The binder covered a helical surface on 2-oxo-4-hydroxy-4-carboxy-5-ureidoimidazoline decarboxylase from Alphaproteobacteria, where alanines, leucines and a glycine lay among charged and polar side chains. All structures and binding outcomes here came from computer prediction, and none was measured at the bench.

Target sequence: MTALFEHSPWVEQRADARASSGNRHADLMAVMYDATSEEQLALIRAHPELAGKAAIDRTLTDASASEQASAGLDRLTPEEYEQFHALNAAYREKFGFPFIICVRLTDKAGILAAMEARLGNDREAEIETALGQIGEIVRLRLEDQAA

Starting sequence of the 70-residue minibinder: QRSTMIQIFIEVLKFMIERRKNGESNLDEEERKEFYEFMKKRIKEWEKKYNEEEDKEDIKELKELLKQLR

The two are predicted to dock like this:
Amino acid sequence: MTALFEHSPWVEQRADARASSGNRHADLMAVMYDATSEEQLALIRAHPELAGKAAIDRTLTDASASEQASAGLDRLTPEEYEQFHALNAAYREKFGFPFIICVRLTDKAGILAAMEARLGNDREAEIETALGQIGEIVRLRLEDQAA
Amino acid sequence: QRSTMIQIFIEVLKFMIERRKNGESNLDEEERKEFYEFMKKRIKEWEKKYNEEEDKEDIKELKELLKQLR
Repeated sequence: MTALFEHSPWVEQRADARASSGNRHADLMAVMYDATSEEQLALIRAHPELAGKAAIDRTLTDASASEQASAGLDRLTPEEYEQFHALNAAYREKFGFPFIICVRLTDKAGILAAMEARLGNDREAEIETALGQIGEIVRLRLEDQAA
Repeated sequence: QRSTMIQIFIEVLKFMIERRKNGESNLDEEERKEFYEFMKKRIKEWEKKYNEEEDKEDIKELKELLKQLR
């Protein structure tokens, strides 16, 4: 079984305990959005930062490592690394959770622009945005499984 | 029209300064210095890009806030 929610297996486990709608992504999203605020924050906080410590220490899951590599985040110039590192730190300081974006739908410039723009969101709006991005990550992982 | 990106970072810097002042910041010394250097580079880029008087005033405020983070 591929770990769609890597460090948060409870999402898939709860979906498995429910009657299937015939649409796995929708069933998983229903579980995620039905979860408590604390569970949703735990899901967000379990997600690795882009070009962050887990990537540097090589402790990313295979899925996360492959996704970050697809956007070139494993091969940053020193200047790019400085930008990601500074923005990740500012984001964590403001929101208390990592920045999440589906990297397969964008590129390095798009990621940096989104980090900067999303620093302007209030926390509740940013939680909703982060959950939406997790949903996109999962959708693409499911499509890979069906291919 | 007034740049929203400069205004976003004004608010980010105010937030960081306040958290540091209250002993609530989660940034370590190295992260703070790295963000400081990042902002210096970004301000120079914005000085070249934005010529409106409102943006120039915002950049001036950003510079003053950044000194407080040093």

The site comprised two stretches of the target, Glu79 to Lys94 and Glu116 to Gly120. The binder met it with its first helix (Met5 to Arg19 at the interface), a loop (Ser25 to Leu27) and its second helix (Glu31 to Arg42). Each candidate carried one or two binder substitutions and was compared with the running best, initially the starting design.

## Candidate 1: F38Q

Once F38Q was introduced, the design became a much weaker binder in the prediction. Phe38, in the binder's second helix, had rested against the target's Gln83, Ala86 and Leu87. With glutamine there, the binder could not be placed reliably, so no new contacts could be read. A flexible, polar side chain was probably a poor replacement for a ring on this largely nonpolar patch.

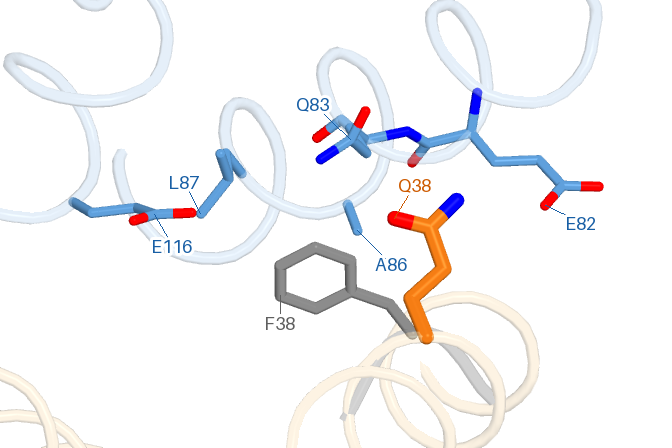
F38Q laid onto the earlier design's pose near target Gln83, Ala86 and Leu87, with the old side chain gray, the new one orange and target residues blue. The close-ups each come from a single predicted structure, whose polar contacts are dashed; the discussion ignores those that don't recur across predictions.

## Candidate 2: E31G

Frankly, the E31G mutant looked like a step backward for predicted binding. The binder's Glu31, in the second helix, had lain against target Ala89 and formed a salt bridge with Arg92. Glycine kept no lasting contact. Losing the charge pair was a likely cost, and glycine also tends to destabilize helices.

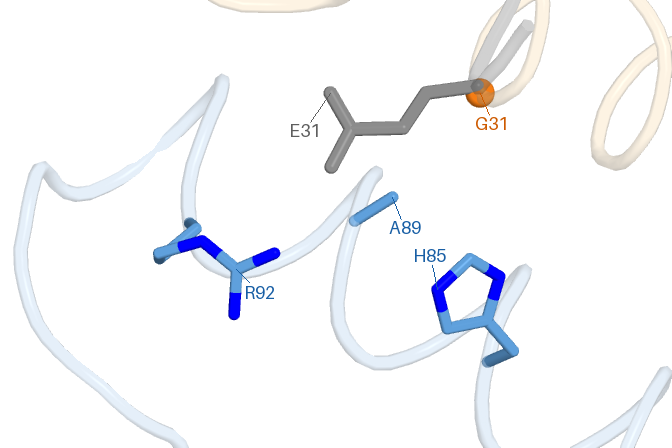
E31G beside the target's His85, Ala89 and Arg92.

## Candidate 3: M5V+E31I

The modelled interaction between the target and the M5V+E31I variant suffered badly. In the binder's first helix, Met5 had leaned on target Glu116, whereas valine only grazed Glu79, Glu82 and Gln83. Ile31 touched the target's Arg92 but could not pair with its charge. Either substitution, or both, could have caused the drop.

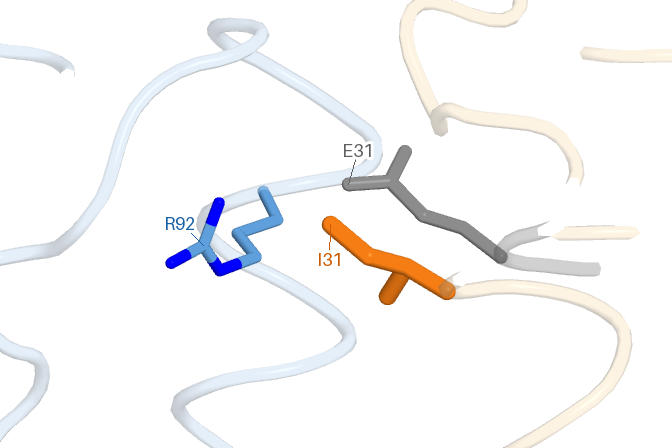
E31I near target Arg92, with the old binder laid onto the new pose.

## Candidate 4: I8T+F15L

The model's best guess was that I8T+F15L left binding essentially unchanged. Both positions lay in the binder's first helix. Ile8 had covered target Ala117, Leu119 and Gly120, and the smaller threonine gave up Ala117. Leu15 reached Glu93 and Lys94 as phenylalanine had, suggesting that an aliphatic group could also lie along those long target side chains. Small contacts came and went elsewhere, and the running best stayed.

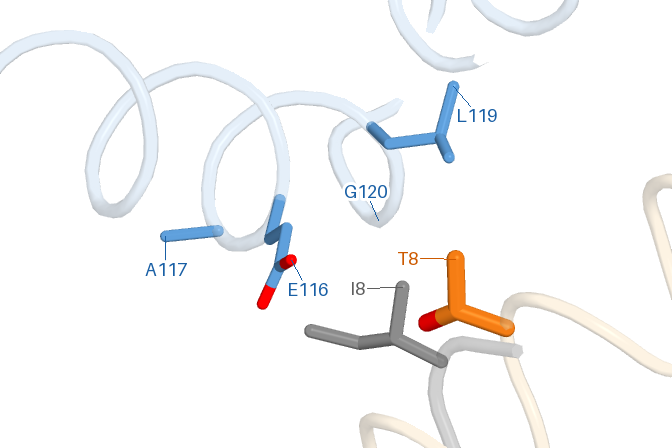
I8T beside the target's Ala117, Leu119 and Gly120.

## Candidate 5: M5Y+F35Y

In terms of predicted binding, M5Y+F35Y was a large step backward from the running best. Tyr5 still met target Glu116, and Tyr35, in the binder's second helix, sat on Ala86 and Ala90 as phenylalanine had. The binder's Glu31 slipped off Ala89, but so had it in the neutral previous candidate. The contacts did not explain the loss or show which tyrosine was responsible.

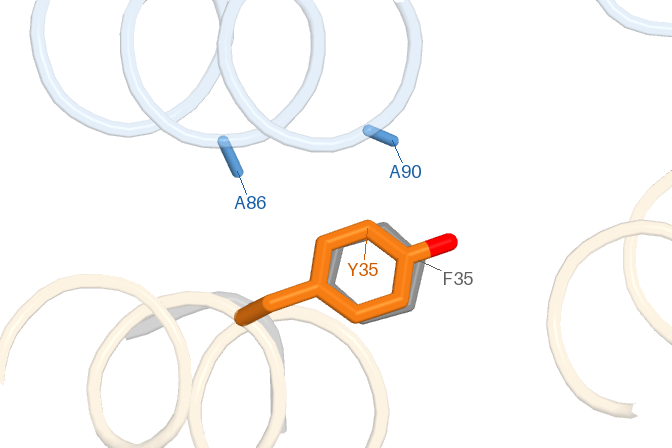
F35Y with the target's Ala86 and Ala90.

## Candidate 6: F9Y

Computed affinity after F9Y stood level with that of the running best. Phe9, in the binder's first helix, had touched target Leu87, Glu116 and Leu119. Tyrosine stayed against Glu116 and hydrogen-bonded to it, but left both leucines. The polar gain may have offset the lost hydrophobic contact, and the substitution was not kept.

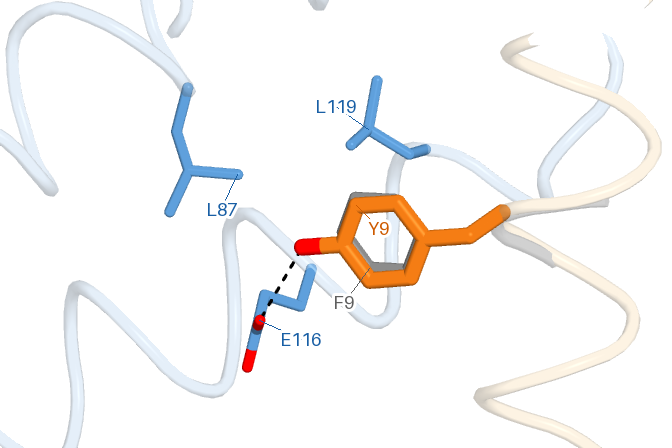
F9Y among the target's Leu87, Glu116 and Leu119.

## Candidate 7: E31M

With E31M in place, the design became a weaker binder in the model. Methionine made no persistent contact where glutamate had engaged target Ala89 and Arg92. Because methionine suits helices well, this pointed to the missing salt bridge as a cost shared with the glycine and isoleucine variants.

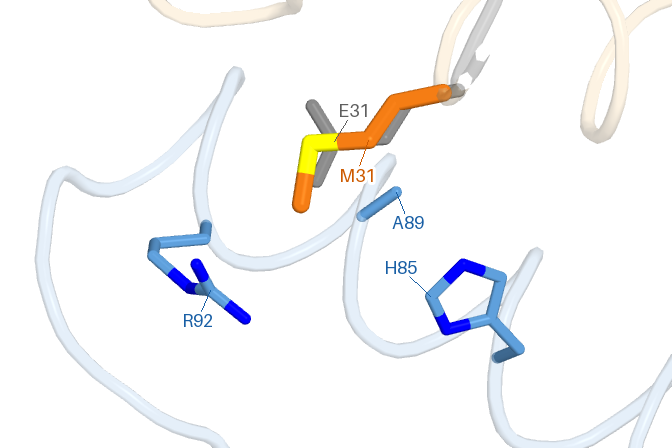
E31M near the target's His85, Ala89 and Arg92.

## Candidate 8: M5K+I8T

The M5K+I8T mutant looked like a wash in the prediction. Lys5 replaced methionine's packing against target Glu116 with a salt bridge, a natural match for that acid. Thr8 again held Leu119 and Gly120 without Ala117, and the binder's Arg42 gained a hydrogen bond to target Gln83. The new polar contacts brought no net advantage, and neither substitution was retained.

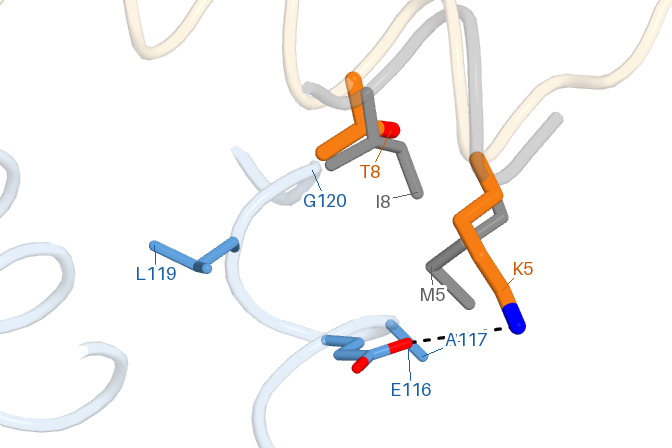
M5K and I8T beside the target's Glu116, Ala117, Leu119 and Gly120.

## Candidate 9: E30D+F38Y

The predicted interaction between the target and the E30D+F38Y variant benefited. Position 30, in the binder's second helix, had no stable target contact as either acid. Tyr38 preserved the ring's packing on target Gln83, Ala86 and Leu87 and added a hydrogen bond to Glu116, although the binder's Phe9 lost touch with Leu87. That bond was a plausible source of the gain, but neither substitution was tested alone. Both were carried forward as the new running best.

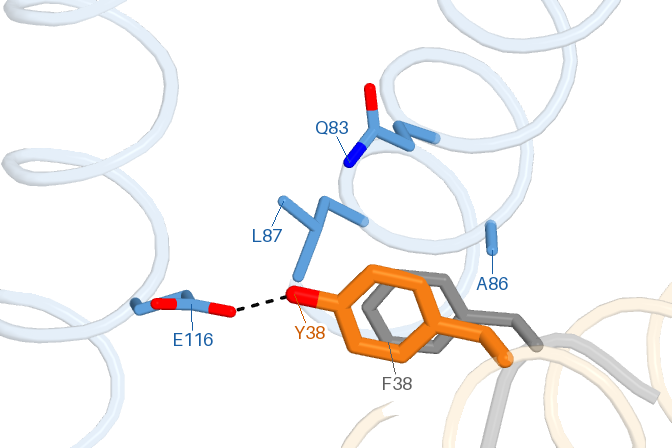
F38Y with the target's Gln83, Ala86, Leu87 and Glu116.

## Candidate 10: I8T+F15Y

The expectation from the model was that I8T+F15Y weakened binding. Thr8 once more gave up target Ala117, while Tyr15 kept Lys94 but lost Glu93. Since I8T had appeared in two neutral candidates, suspicion fell on the tyrosine, though the differing backgrounds left that unproven.

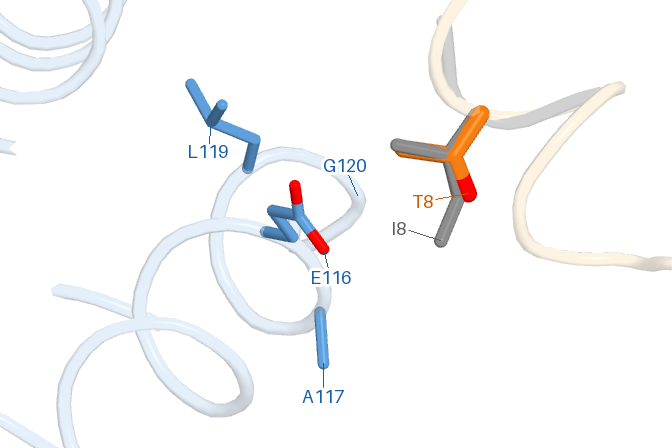
I8T near the target's Glu116, Ala117, Leu119 and Gly120.

## Candidate 11: F9K

For modelled binding, F9K was a major setback relative to the running best. Phe9 had been lying against target Glu116 and Leu119, and lysine exchanged this for a salt bridge to Glu116. The binder's Met5 also lost target Ala117, and its Glu31 lost Ala89. In this setting, the charge pair apparently did not make up for the lost packing.

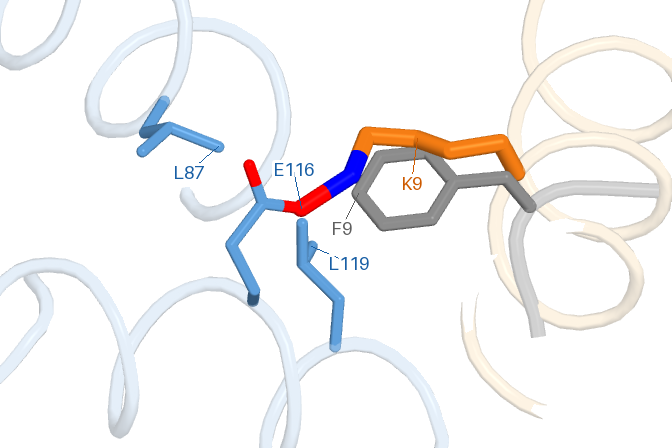
F9K among the target's Leu87, Glu116 and Leu119.

## Candidate 12: F35E

Predicted affinity after F35E was about equal to that of the running best. Phe35 had covered target Ala86 and Ala90, whereas glutamate hydrogen-bonded to His85 and lay against His85 and Ala89. The binder also adopted a different pose, so this did not show that an acid could fill the ring's place over the alanines. The substitution was set aside.

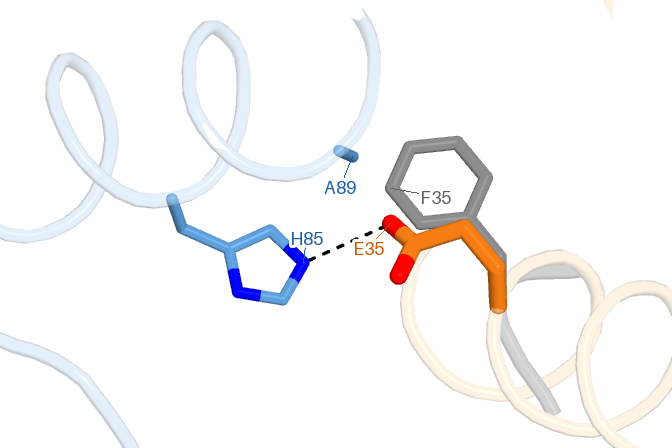
F35E near target His85 and Ala89, with the old binder laid onto the new pose.

## Candidate 13: E34A

Once E34A was introduced, the design was predicted to be a tighter binder. Glu34, in the binder's second helix, had touched and hydrogen-bonded to target His85. Alanine nestled against both His85 and Ala86, and the binder's Asp30, a helical turn away, took over the hydrogen bond to His85. The small, helix-favoring residue may have allowed a closer fit while its neighbor supplied the polar contact. E34A joined the running best.

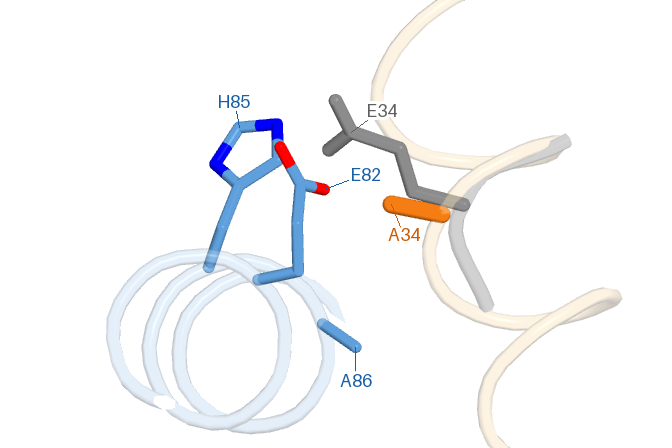
E34A beside the target's Glu82, His85 and Ala86.

## Candidate 14: E37R

The E37R mutant appeared to make no real difference to computed binding. Glu37, in the binder's second helix, had no consistent target contact. Arginine reached target Glu82 and formed a salt bridge, but such pairs at an interface's edge often gain little over contact with water. It was not carried forward.

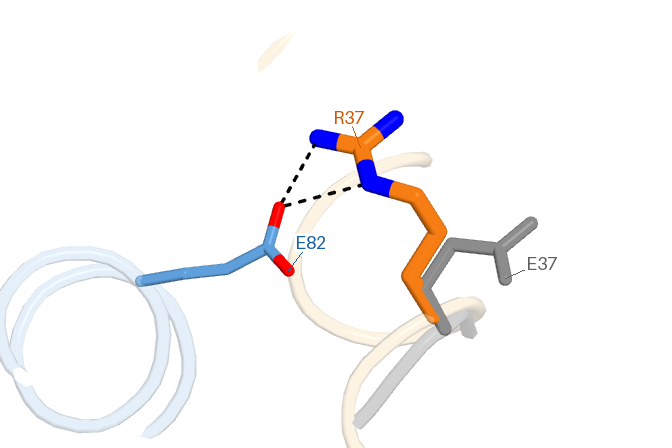
E37R with the target's Glu82.

## Candidate 15: I8Y+D30Y

The interaction between the target and the I8Y+D30Y variant suffered in the prediction. Tyr8 touched target Ala117 and Gly120 but missed Leu119. Tyr30 found no lasting partner, so aspartate's hydrogen bond to target His85 disappeared, as did the contact between the binder's Ala34 and His85. Losing hold of the histidine could explain the result, but a cost from Tyr8 could not be excluded.

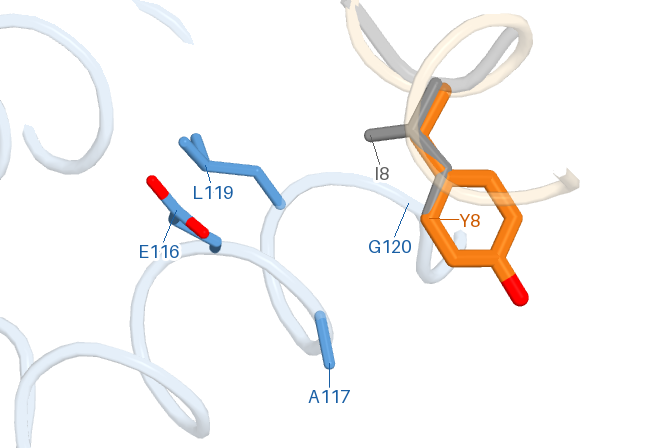
I8Y beside the target's Ala117, Leu119 and Gly120.

## Candidate 16: I8K+F9K

The model's estimate was that I8K+F9K left binding about where it was. Lys8 retained only target Gly120. Phe9 had again been touching Leu87 as well as Glu116 and Leu119, whereas Lys9 lay against Glu116 alone and hydrogen-bonded to its backbone. The binder's Met5 lost Glu116 and Ala117 and its Phe15 lost Glu93, while its Phe35 gained Leu119.

The contacts did not clearly explain why this pair was tolerated when F9K alone had fared so poorly. Lys8, the E34A background or the shift of Phe35 might have helped, so the cost of lysine at position 9 seemed to depend on context. The running best stayed.

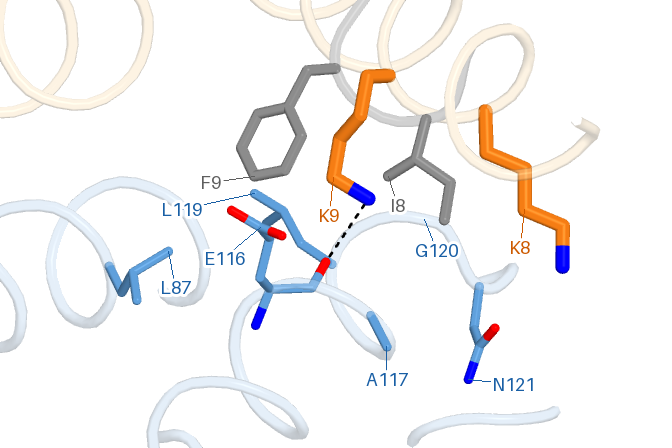
I8K and F9K near the target's Leu87, Glu116, Ala117, Leu119 and Gly120.

## Candidate 17: F15L+L27M

In terms of predicted binding, F15L+L27M was neither a gain nor a loss relative to the running best. Leu15 again preserved the contacts with target Glu93 and Lys94. In the binder's loop, Met27 lay on Ala89 and Glu93 just as leucine had. These hydrophobic exchanges seemed to cover the same surface, and neither was adopted.

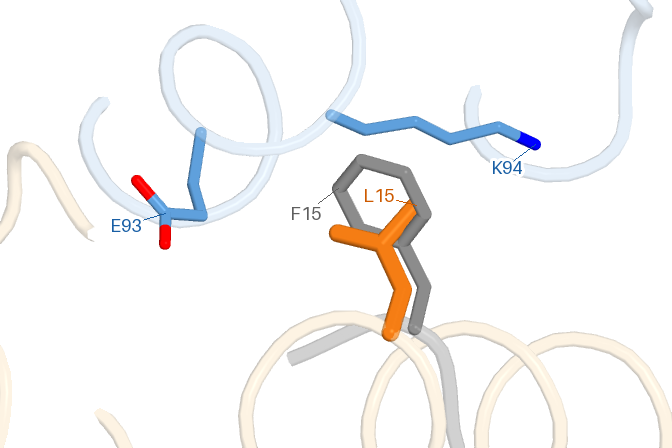
F15L with the target's Glu93 and Lys94.

## Candidate 18: M16V+L27M

Modelled affinity after M16V+L27M stood roughly level with that of the running best. Met16, in the binder's first helix, had reached target Ala90, but the shorter valine merely brushed Glu93. Met27 now touched Ala90 in addition to Ala89 and Glu93, perhaps filling the vacated space. The pair was not kept.

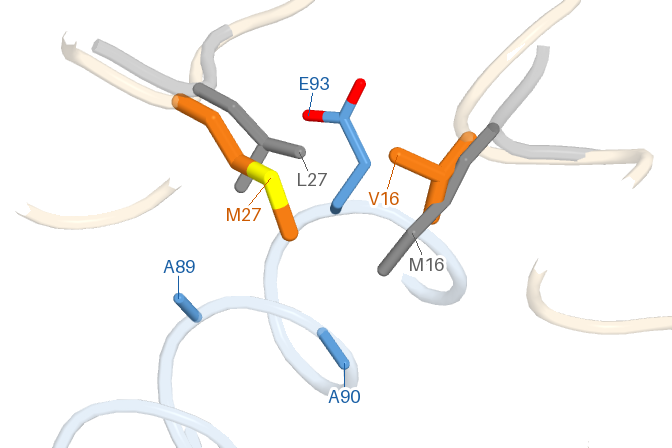
M16V and L27M near the target's Ala89, Ala90 and Glu93.

## Candidate 19: S25N+Y38M

With S25N+Y38M introduced, the design became a far weaker binder in the prediction. Ser25, in the binder's loop, had hydrogen-bonded to target Glu93, which asparagine hardly reached. Met38 still lay on Gln83, Ala86 and Leu87, but lacked tyrosine's ring and its hydrogen bond to Glu116. The binder's Met5 lost Ala117, and a salt bridge gained between its Lys41 and target Glu82 did not rescue the design. The two substitutions' shares of the loss could not be separated.

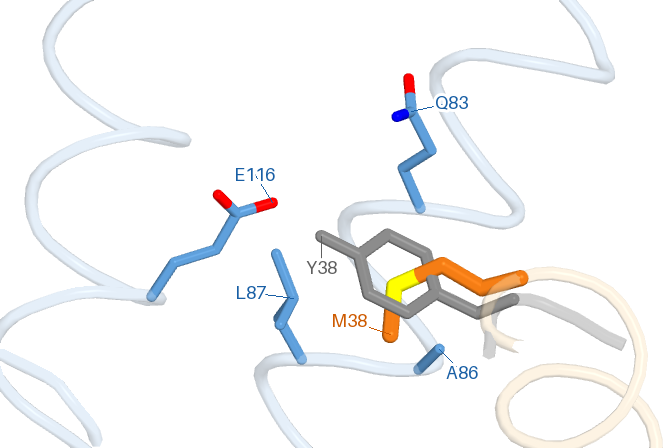
Y38M with the target's Gln83, Ala86, Leu87 and Glu116.

## The final design

The best design overall was candidate 13, carrying E30D+E34A+F38Y. It was predicted to bind better than the starting design, and its interface was modelled with confidence.

Final sequence: QRSTMIQIFIEVLKFMIERRKNGESNLDEDERKAFYEYMKKRIKEWEKKYNEEEDKEDIKELKELLKQLR

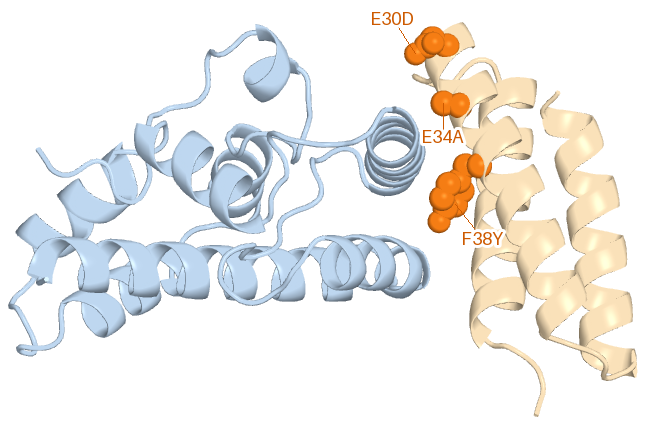
The whole final complex, with the target pale blue, the binder pale orange and the side chains that differ from the start as orange spheres.

## What the target wanted

The predictions favored an aromatic ring at binder position 38 over the target's Gln83, Ala86 and Leu87, with the best design using tyrosine to reach Glu116 as well. They favored glutamate at 31 opposite target Arg92, and a small alanine at 34 against His85 and Ala86, with Asp30 hydrogen-bonding to the histidine.

Around these, the binder's Met5, Ile8, Phe9 and Val12 covered the target's Glu116 to Gly120 stretch, while Met16, Leu27 and Phe35 covered its alanines at 86, 89 and 90. Binder Arg19, Ser25 and the Asn26 backbone held target Glu93, and Lys41 and Arg42 paired with Glu79 and Glu116. Most of these polar contacts were never varied. Threonine at 8, tyrosine at 9, leucine at 15 and methionine at 27 appeared in neutral candidates.

The predictions argued against glutamine at 38, uncharged residues at 31 and a lone lysine substitution at 9. Valine or tyrosine at 5, tyrosine at 8, 15, 30 or 35, asparagine at 25 and methionine at 38 warranted caution, although each was seen only within a losing pair. New salt bridges never improved predicted binding, and both gains came with preserved or extended packing alongside a new hydrogen bond.